Engineer: The site on this histone deacetylase domain-containing protein is built from loops that mix aromatic rings and prolines with charged groups and exposed backbone. How does a 93-residue minibinder cover the greasy parts while satisfying the polar ones?

The target is: MKIIYSERCLEFEAPGHPESPERLGRAYQFLKDEYEWIAPSPAREDDLLKVHTPEHLKRIKNLELHDPDCPKYPDIYEYARLAAGAAILASQMNGFSMMRPPGHHAKRDRVAGFCYLNNIAVAVSASQKKTLIVDIDGHHGDGTQAIFLGDEQVLFISLHSSPNYPGTGMRSERNCYNYPLFFHCGDEQYLNTLDRALREADLTGIAQVAISAGFDTYERDPLASLGLSSGCYRQIGRRIAQLKLPMFAVLEGGYDVEHLGRNIHEFLQGLDQQAGA

The starting binder is: DDYVEVDFNEDNFADQVKDLLSELKDLKDNGGTPAEKRQTALKIRSLIFAAMGGTPIPVSMDKFEQFLLDNVDDFSTHESQDKFFKKFTDLIQ

Folding the sequences together gives this model.
């Protein structure tokens, strides 16, 4: 699978903020000799507006941000737009977008949870394909759910730690199927839940799979730890690959900077059931 | 017993916990009675119980209340909420 990445995502940071450039800089150093790397272009505003309101874009451009998790970084609109563009390119080439800021907590008109634009939602909407979204981040994909709730072109599955930020995702609603995982969840319980989620999904007419690929379920992650080993991510990738559909993935969380690259590698190796993307 | 009736709504669970922790902080800092602190802690416990799908919280109410009092300041951000629930998970292991 090809990785879409730009070192420009390393250019912004806030002291002490867990969503750091080191996450991606160290992941790149671990992965650089194992994959083909493609540079993204910024998302077109026409594509952003398929998901977000014009007012949302204006607030980000003007740094009119009122969320304690979403710093007013200079030029954050351009960095977020580049991350969304990487997700679009990943959808076009069945690749993996490895960028920051992440996306799955951003709503149509609201930044949240380190997220400014919803990268995977923009890519899915721009593709115009009926899509299964599988969110394996340790936090409920509440932004993605809010964007696609009731949309017949999207089936949304989220497996996440509960109780945890953002506090949603305890029950399924319409086209959004939530699988909360409680404390002490390790590899076996996670994979059994994933197997059930994929078995229960009605894949009629689904043309692609999009994965919100978060790694904050890792046993050493400082934020949203479940108890997953690095090897579990390979098994997660294998399960999803067995759907035998075109697929792309977008990086979300994962805050253990030492092991993020390895966990990404395991996931991509499991996901690559077919040679290359 | 160690639970009270709460109006659980997952769409605002985090805001409900945040508001009750703020109330508990006010009681802690401004001379709230033991009964007032206990009642606020029971509401938080009952919200977490509901968020856990009705799974009983396997620590005493005394230990749970002390956990809340020790962590009353740290629930306003993504990171602080994650840390709160990670500490809670450690408490109940």
């Amino acid at each position: 699978m090809k990785i879409i990445y730009s070192e420009r995502c390393l250019e912004f940071e806030a002291p002490g903020h867990p969503e750091s450039p080191e996450r991606l800089g160290r992941a790149y150093q671990f992965l650089k000799d194992e994959y083909e790397w493609i540079a993204p272009s910024p998302a077109r505003e026409d594509d952003l507006l398929k998901v977000h309101t014009p007012e949302h874009l204006k607030r980000i451009k003007n740094l009119e941000l009122h969320d304690p998790d979403c710093p007013k970084y200079p030029d954050i609109y351009e960095y977020a737009r580049l991350a969304a563009g990487a997700a679009i390119l990943a959808s076009q080439m069945n690749g993996f977008s490895m960028m920051r800021p992440p996306g799955h907590h951003a709503k149509r008109d609201r930044v949240a949870g380190f997220c400014y634009l919803n990268n995977i939602a923009v890519a899915v909407s721009a593709s115009q394909k009926k899509t299964l979204i599988v969110d394996i981040d340790g936090h409920h994909g509440d932004g993605t759910q809010a964007i696609f709730l009731g949309d017949e072109q999207v089936l949304f599955i989220s497996l996440h730690s509960s109780p945890n930020y953002p506090g949603t995702g305890m029950r399924s609603e319409r086209n959004c199927y939530n699988y909360p995982l409680f404390f002490h969840c390790g590899d076996e319980q996670y994979l059994n839940t994933l197997d059930r989620a994929l078995r229960e999904a009605d894949l009629t007419g689904i043309a692609q799979v999009a994965i919100s690929a978060g790694f904050d379920t890792y046993e050493r992650d400082p934020l949203a730890s479940l108890g997953l080993s690095s090897g579990c991510y390979r098994q997660i990738g294998r399960r999803i690959a067995q759907l035998k559909l075109p697929m792309f993935a977008v990086l979300e969380g994962g805050y253990d900077v030492e092991h993020l690259g390895r966990n990404i590698h395991e996931f991509l190796q499991g996901l690559d059931q077919q040679a290359g993307a | 017993d160690d639970y009270v009736e709460v109006d659980f709504n997952e769409d605002n669970f985090a805001d409900q916990v945040k508001d009750l922790l703020s109330e508990l902080k006010d009681l802690k800092d401004n001379g709230g009675t033991p009964a007032e602190k206990r009642q606020t802690a029971l509401k938080i416990r009952s919200l977490i119980f509901a968020a856990m799908g009705g799974t009983p919280i396997p620590v005493s109410m005394d230990k749970f209340e002390q956990f809340l009092l020790d962590n009353v300041d740290d629930f306003s951000t993504h990171e602080s909420q994650d840390k709160f629930f990670k500490k809670f998970t450690d408490l109940i292991q």

Analyst: Each step is judged against the working design, the best so far. All structures and binding outcomes here are in silico predictions, not measurements.

Engineer: What does F13M do in the binder's first helix?

Analyst: It underperforms in silico. Phe13 rests against the target's Pro163 and Gly167, whereas methionine only grazes them. A flat ring probably covers that surface better than a flexible chain.

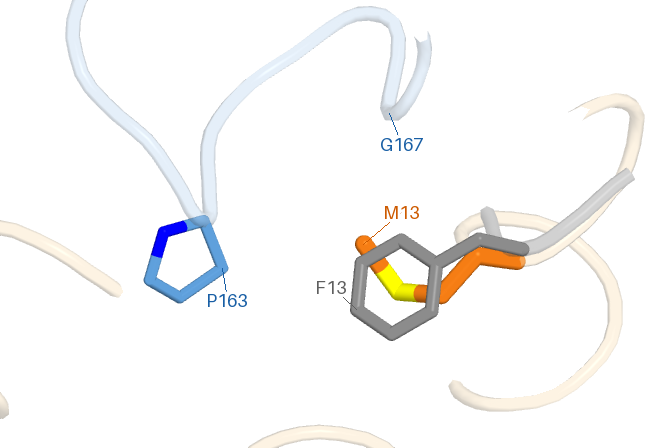
F13M near target Pro163 and Gly167, with the old side chain gray, the new one orange and target residues blue. Only one of the repeated predictions is pictured each time, with dashes for its possible hydrogen bonds; a bond that most other predictions lack is treated as absent in the text.

Engineer: And M52F, in the second helix?

Analyst: That underperforms by a wide margin. Met52 lies against the target's Pro163, Phe182 and Phe183. Phenylalanine keeps the first two and reaches Ser162, but loses Phe183. The rigid ring may fit poorly where methionine can bend.

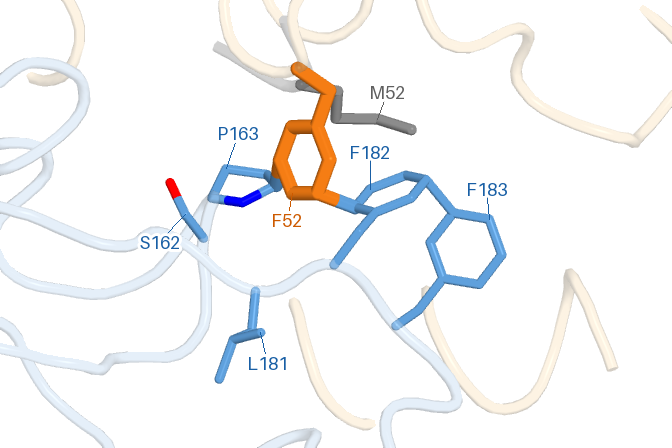
M52F with target Ser162, Pro163, Leu181, Phe182 and Phe183.

Engineer: What about M52V+K86E?

Analyst: The pair falls far behind in silico. Val52 makes no lasting target contact, and neither does Glu86 in the fourth helix, where lysine donates a hydrogen bond to the backbone of target Asp221. Binder His78 also stops packing against target Asp69. This step cannot apportion the damage between the changes.

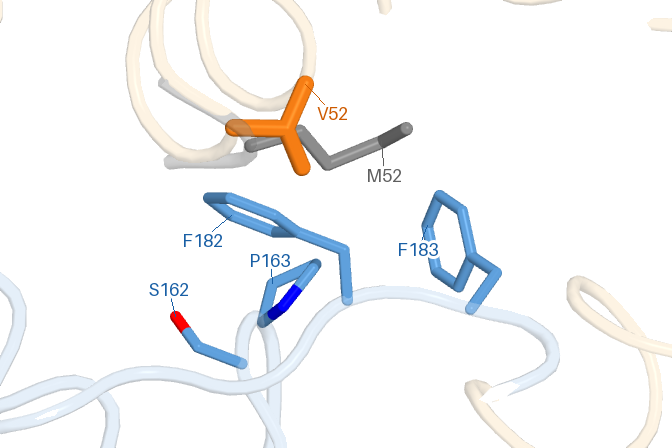
M52V with target Ser162, Pro163, Phe182 and Phe183.

Engineer: How does F13L fare?

Analyst: Leucine underperforms the working design. It keeps target Gly167 but loses Pro163. Meanwhile binder Glu10 gains packing against target Arg171 and gives up its hydrogen bond to the Gly169 backbone. Both replacements for Phe13 weaken the proline contact, suggesting that hydrophobicity alone is not enough.

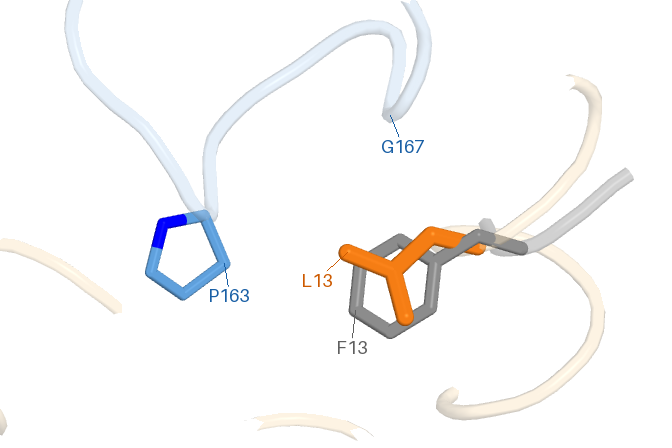
F13L with target Pro163 and Gly167.

Engineer: What happens with G53Q+T77V, both in binder loops?

Analyst: They underperform heavily, and no reliable bound arrangement is predicted. In the working design, Gly53 skims target Phe182 and Thr77 sits against target Pro68. Replacing glycine can strain a turn, and valine lacks threonine's hydroxyl, but either explanation is conjecture.

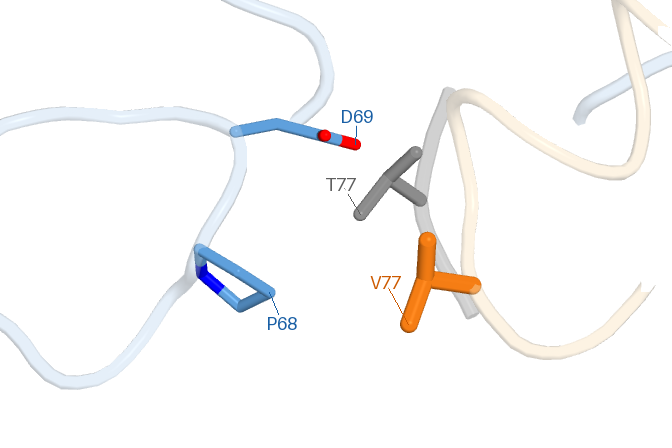
T77V with target Pro68 and Asp69.

Engineer: And D82T+T89Y, along the fourth helix?

Analyst: Together they outperform in silico, and both enter the working design. Like aspartate, Thr82 hydrogen-bonds to target His139 and touches Leu223; it stops packing against His139 but adds a hydrogen bond to Asn164. Tyr89 keeps threonine's contact with target Phe183, adds Phe182 and hydrogen-bonds to the Ser162 backbone.

Neighbouring contacts shift too: binder Glu79 gains target Leu223, Met52 loses Phe183, and His78 trades its His139 hydrogen bond and Asp69 packing for contact with Gly113. Better polar pairing and wider aromatic coverage are both plausible, but neither change can be credited alone.

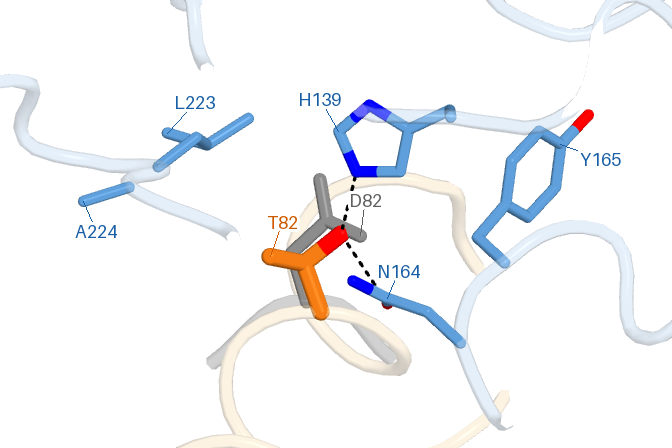
D82T with target His139, Asn164, Tyr165, Leu223 and Ala224.

Engineer: Where does A51D+F85E leave the design?

Analyst: Far behind in silico, with no dependable binding pose. Ala51, in the second helix, touches target Met170, while Phe85, in the fourth, covers Pro163, Asn164 and Phe183. Both changes bring negative charge to largely nonpolar surfaces, where shedding water is probably costly.

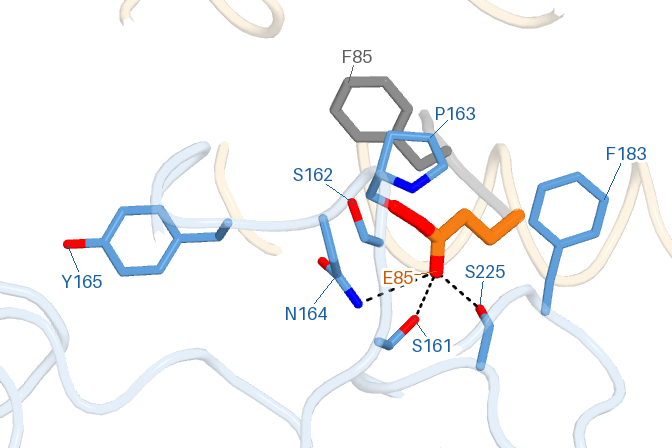
F85E with target Pro163, Asn164, Tyr165, Phe183 and their neighbours.

Engineer: And F85E by itself?

Analyst: It also underperforms severely, again without a credible pose. Swapping the ring over target Pro163 and Phe183 for a carboxylate is thus enough to disrupt the predicted complex. Whether Asp51 would be tolerated remains unknown.

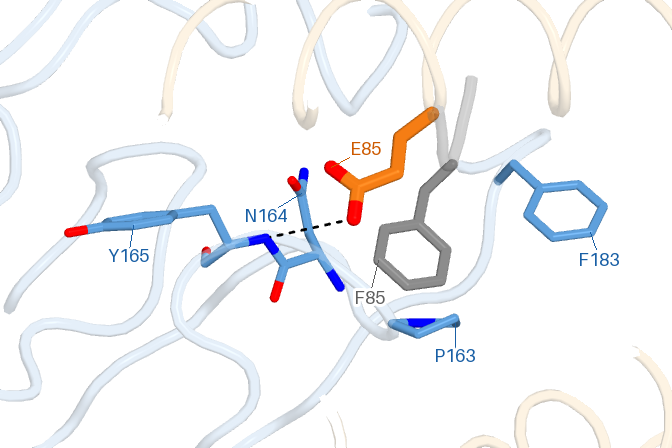
F85E with target Pro163, Asn164, Tyr165 and Phe183.

Engineer: What comes of T40V, in the second helix?

Analyst: It performs about level with the working design, so Thr40 stays. Neither residue has a persistent target contact, which probably explains why exchanging a hydroxyl for a methyl matters little.

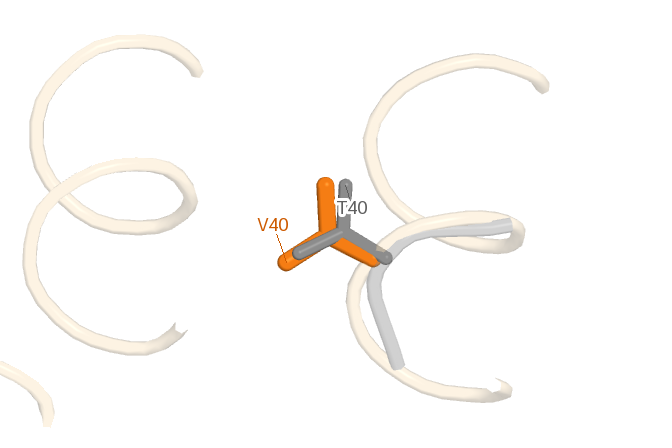
T40V, with no target residue close enough to draw.

Engineer: What about M52V alone?

Analyst: This one underperforms in silico. Met52 now spans target Pro163 and Phe182, and the shorter valine reaches only the proline. Taken with M52F, that suggests the position needs both reach and flexibility. The drop is smaller than for M52V+K86E, but the working design has changed since, so the difference cannot be pinned on Glu86.

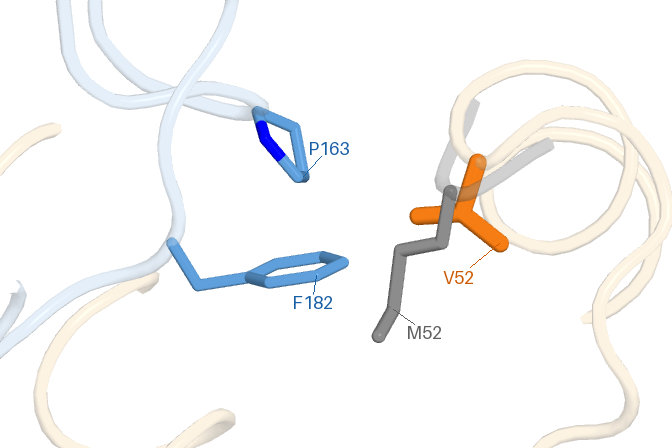
M52V with target Pro163 and Phe182.

Engineer: And I48L, in that same helix?

Analyst: The result is essentially a tie, and Ile48 is kept. The two are similar in size and hydrophobicity, and neither engages the target consistently.

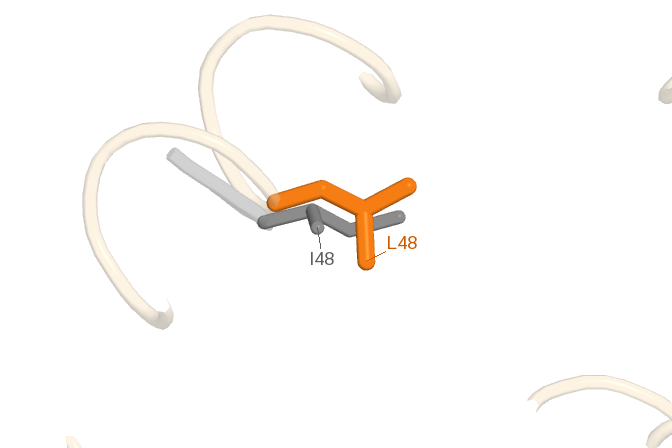
I48L, with no target residue near enough to show.

Engineer: What does H78K do in the fourth helix?

Analyst: Lysine outperforms histidine in silico and is carried forward. It preserves the hydrogen bond from the binder's backbone to target Asp69, along with packing against Gly113, Phe114, His139 and Tyr165. It also reaches target His105, touching it and forming a hydrogen bond. A long, slender chain with a terminal amine seems to suit this pocket, which is plausible in an enzyme family that acts on acetylated lysines.

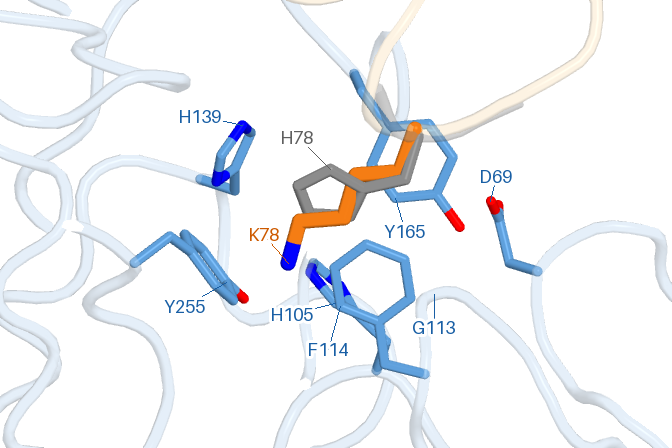
H78K with target Asp69, His105, Gly113, Phe114, His139, Tyr165 and Tyr255.

Engineer: How about Y89F?

Analyst: It outperforms the working design and replaces it. The ring still lies against target Pro163, Phe182 and Phe183, while the hydrogen bond to the Ser162 backbone disappears. The contacts alone don't explain the gain; perhaps that bond fails to repay the cost of burying a hydroxyl.

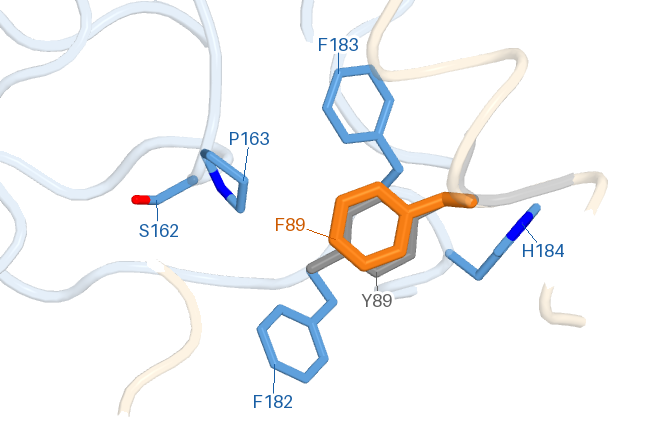
Y89F with target Ser162, Pro163, Phe182, Phe183 and His184.

Engineer: And Q81H+Q93F?

Analyst: In silico the combination underperforms, so both glutamines stay. His81, in the fourth helix, keeps contact with target Tyr165, adds a hydrogen bond to its backbone and touches Asn164. At the binder's C-terminus, Phe93 meets target His184 just as glutamine does. These contacts don't account for the decline, and neither change is isolated.

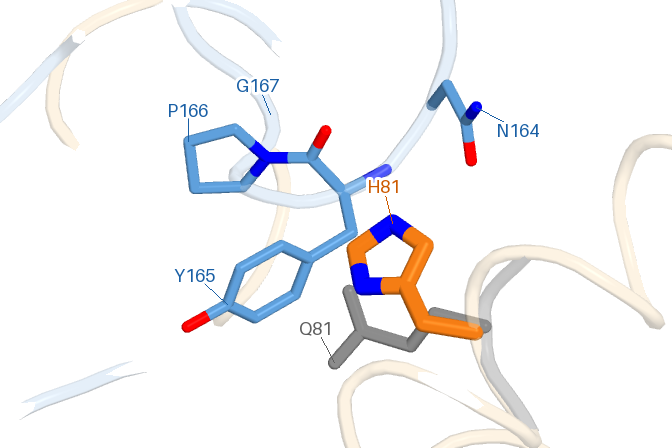
Q81H with target Asn164, Tyr165, Pro166 and Gly167.

Engineer: Which design comes out best overall?

Analyst: The one carrying H78K+D82T+T89F. It far outperforms the starting binder in silico, and its interface is predicted with confidence.

Its sequence is: DDYVEVDFNEDNFADQVKDLLSELKDLKDNGGTPAEKRQTALKIRSLIFAAMGGTPIPVSMDKFEQFLLDNVDDFSTKESQTKFFKKFFDLIQ

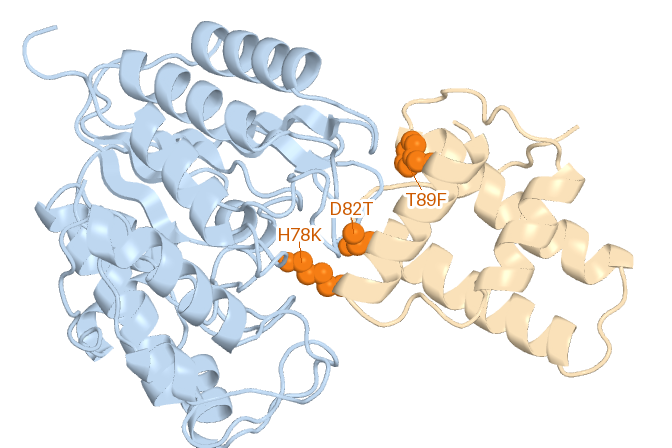
The final complex, with the target pale blue, the binder pale orange and side chains that differ from the start as orange spheres.

Engineer: So what does this target want from a binder?

Analyst: The predictions favor a fourth helix that pairs polar anchors with nonpolar rings. Binder Lys78 supplies a long amine-tipped chain, hydrogen-bonding to target His105 and, in the final model, Tyr255. Thr82 offers a small polar group to His139 and Asn164, though its benefit is seen only alongside a change at position 89.

Around target Pro163, the predictions favor phenylalanines at binder positions 13, 85 and 89, with flexible Met52 reaching to Phe182. Binder Glu10 adds hydrogen bonds to the backbone of target Gly169 and Met170.

They disfavor a carboxylate at binder position 85, methionine or leucine at 13, a ring or short branched chain at 52, and changing Gly53 and Thr77 together to glutamine and valine. Conservative changes away from the interface offer little, and an extra hydrogen bond does not guarantee better predicted binding.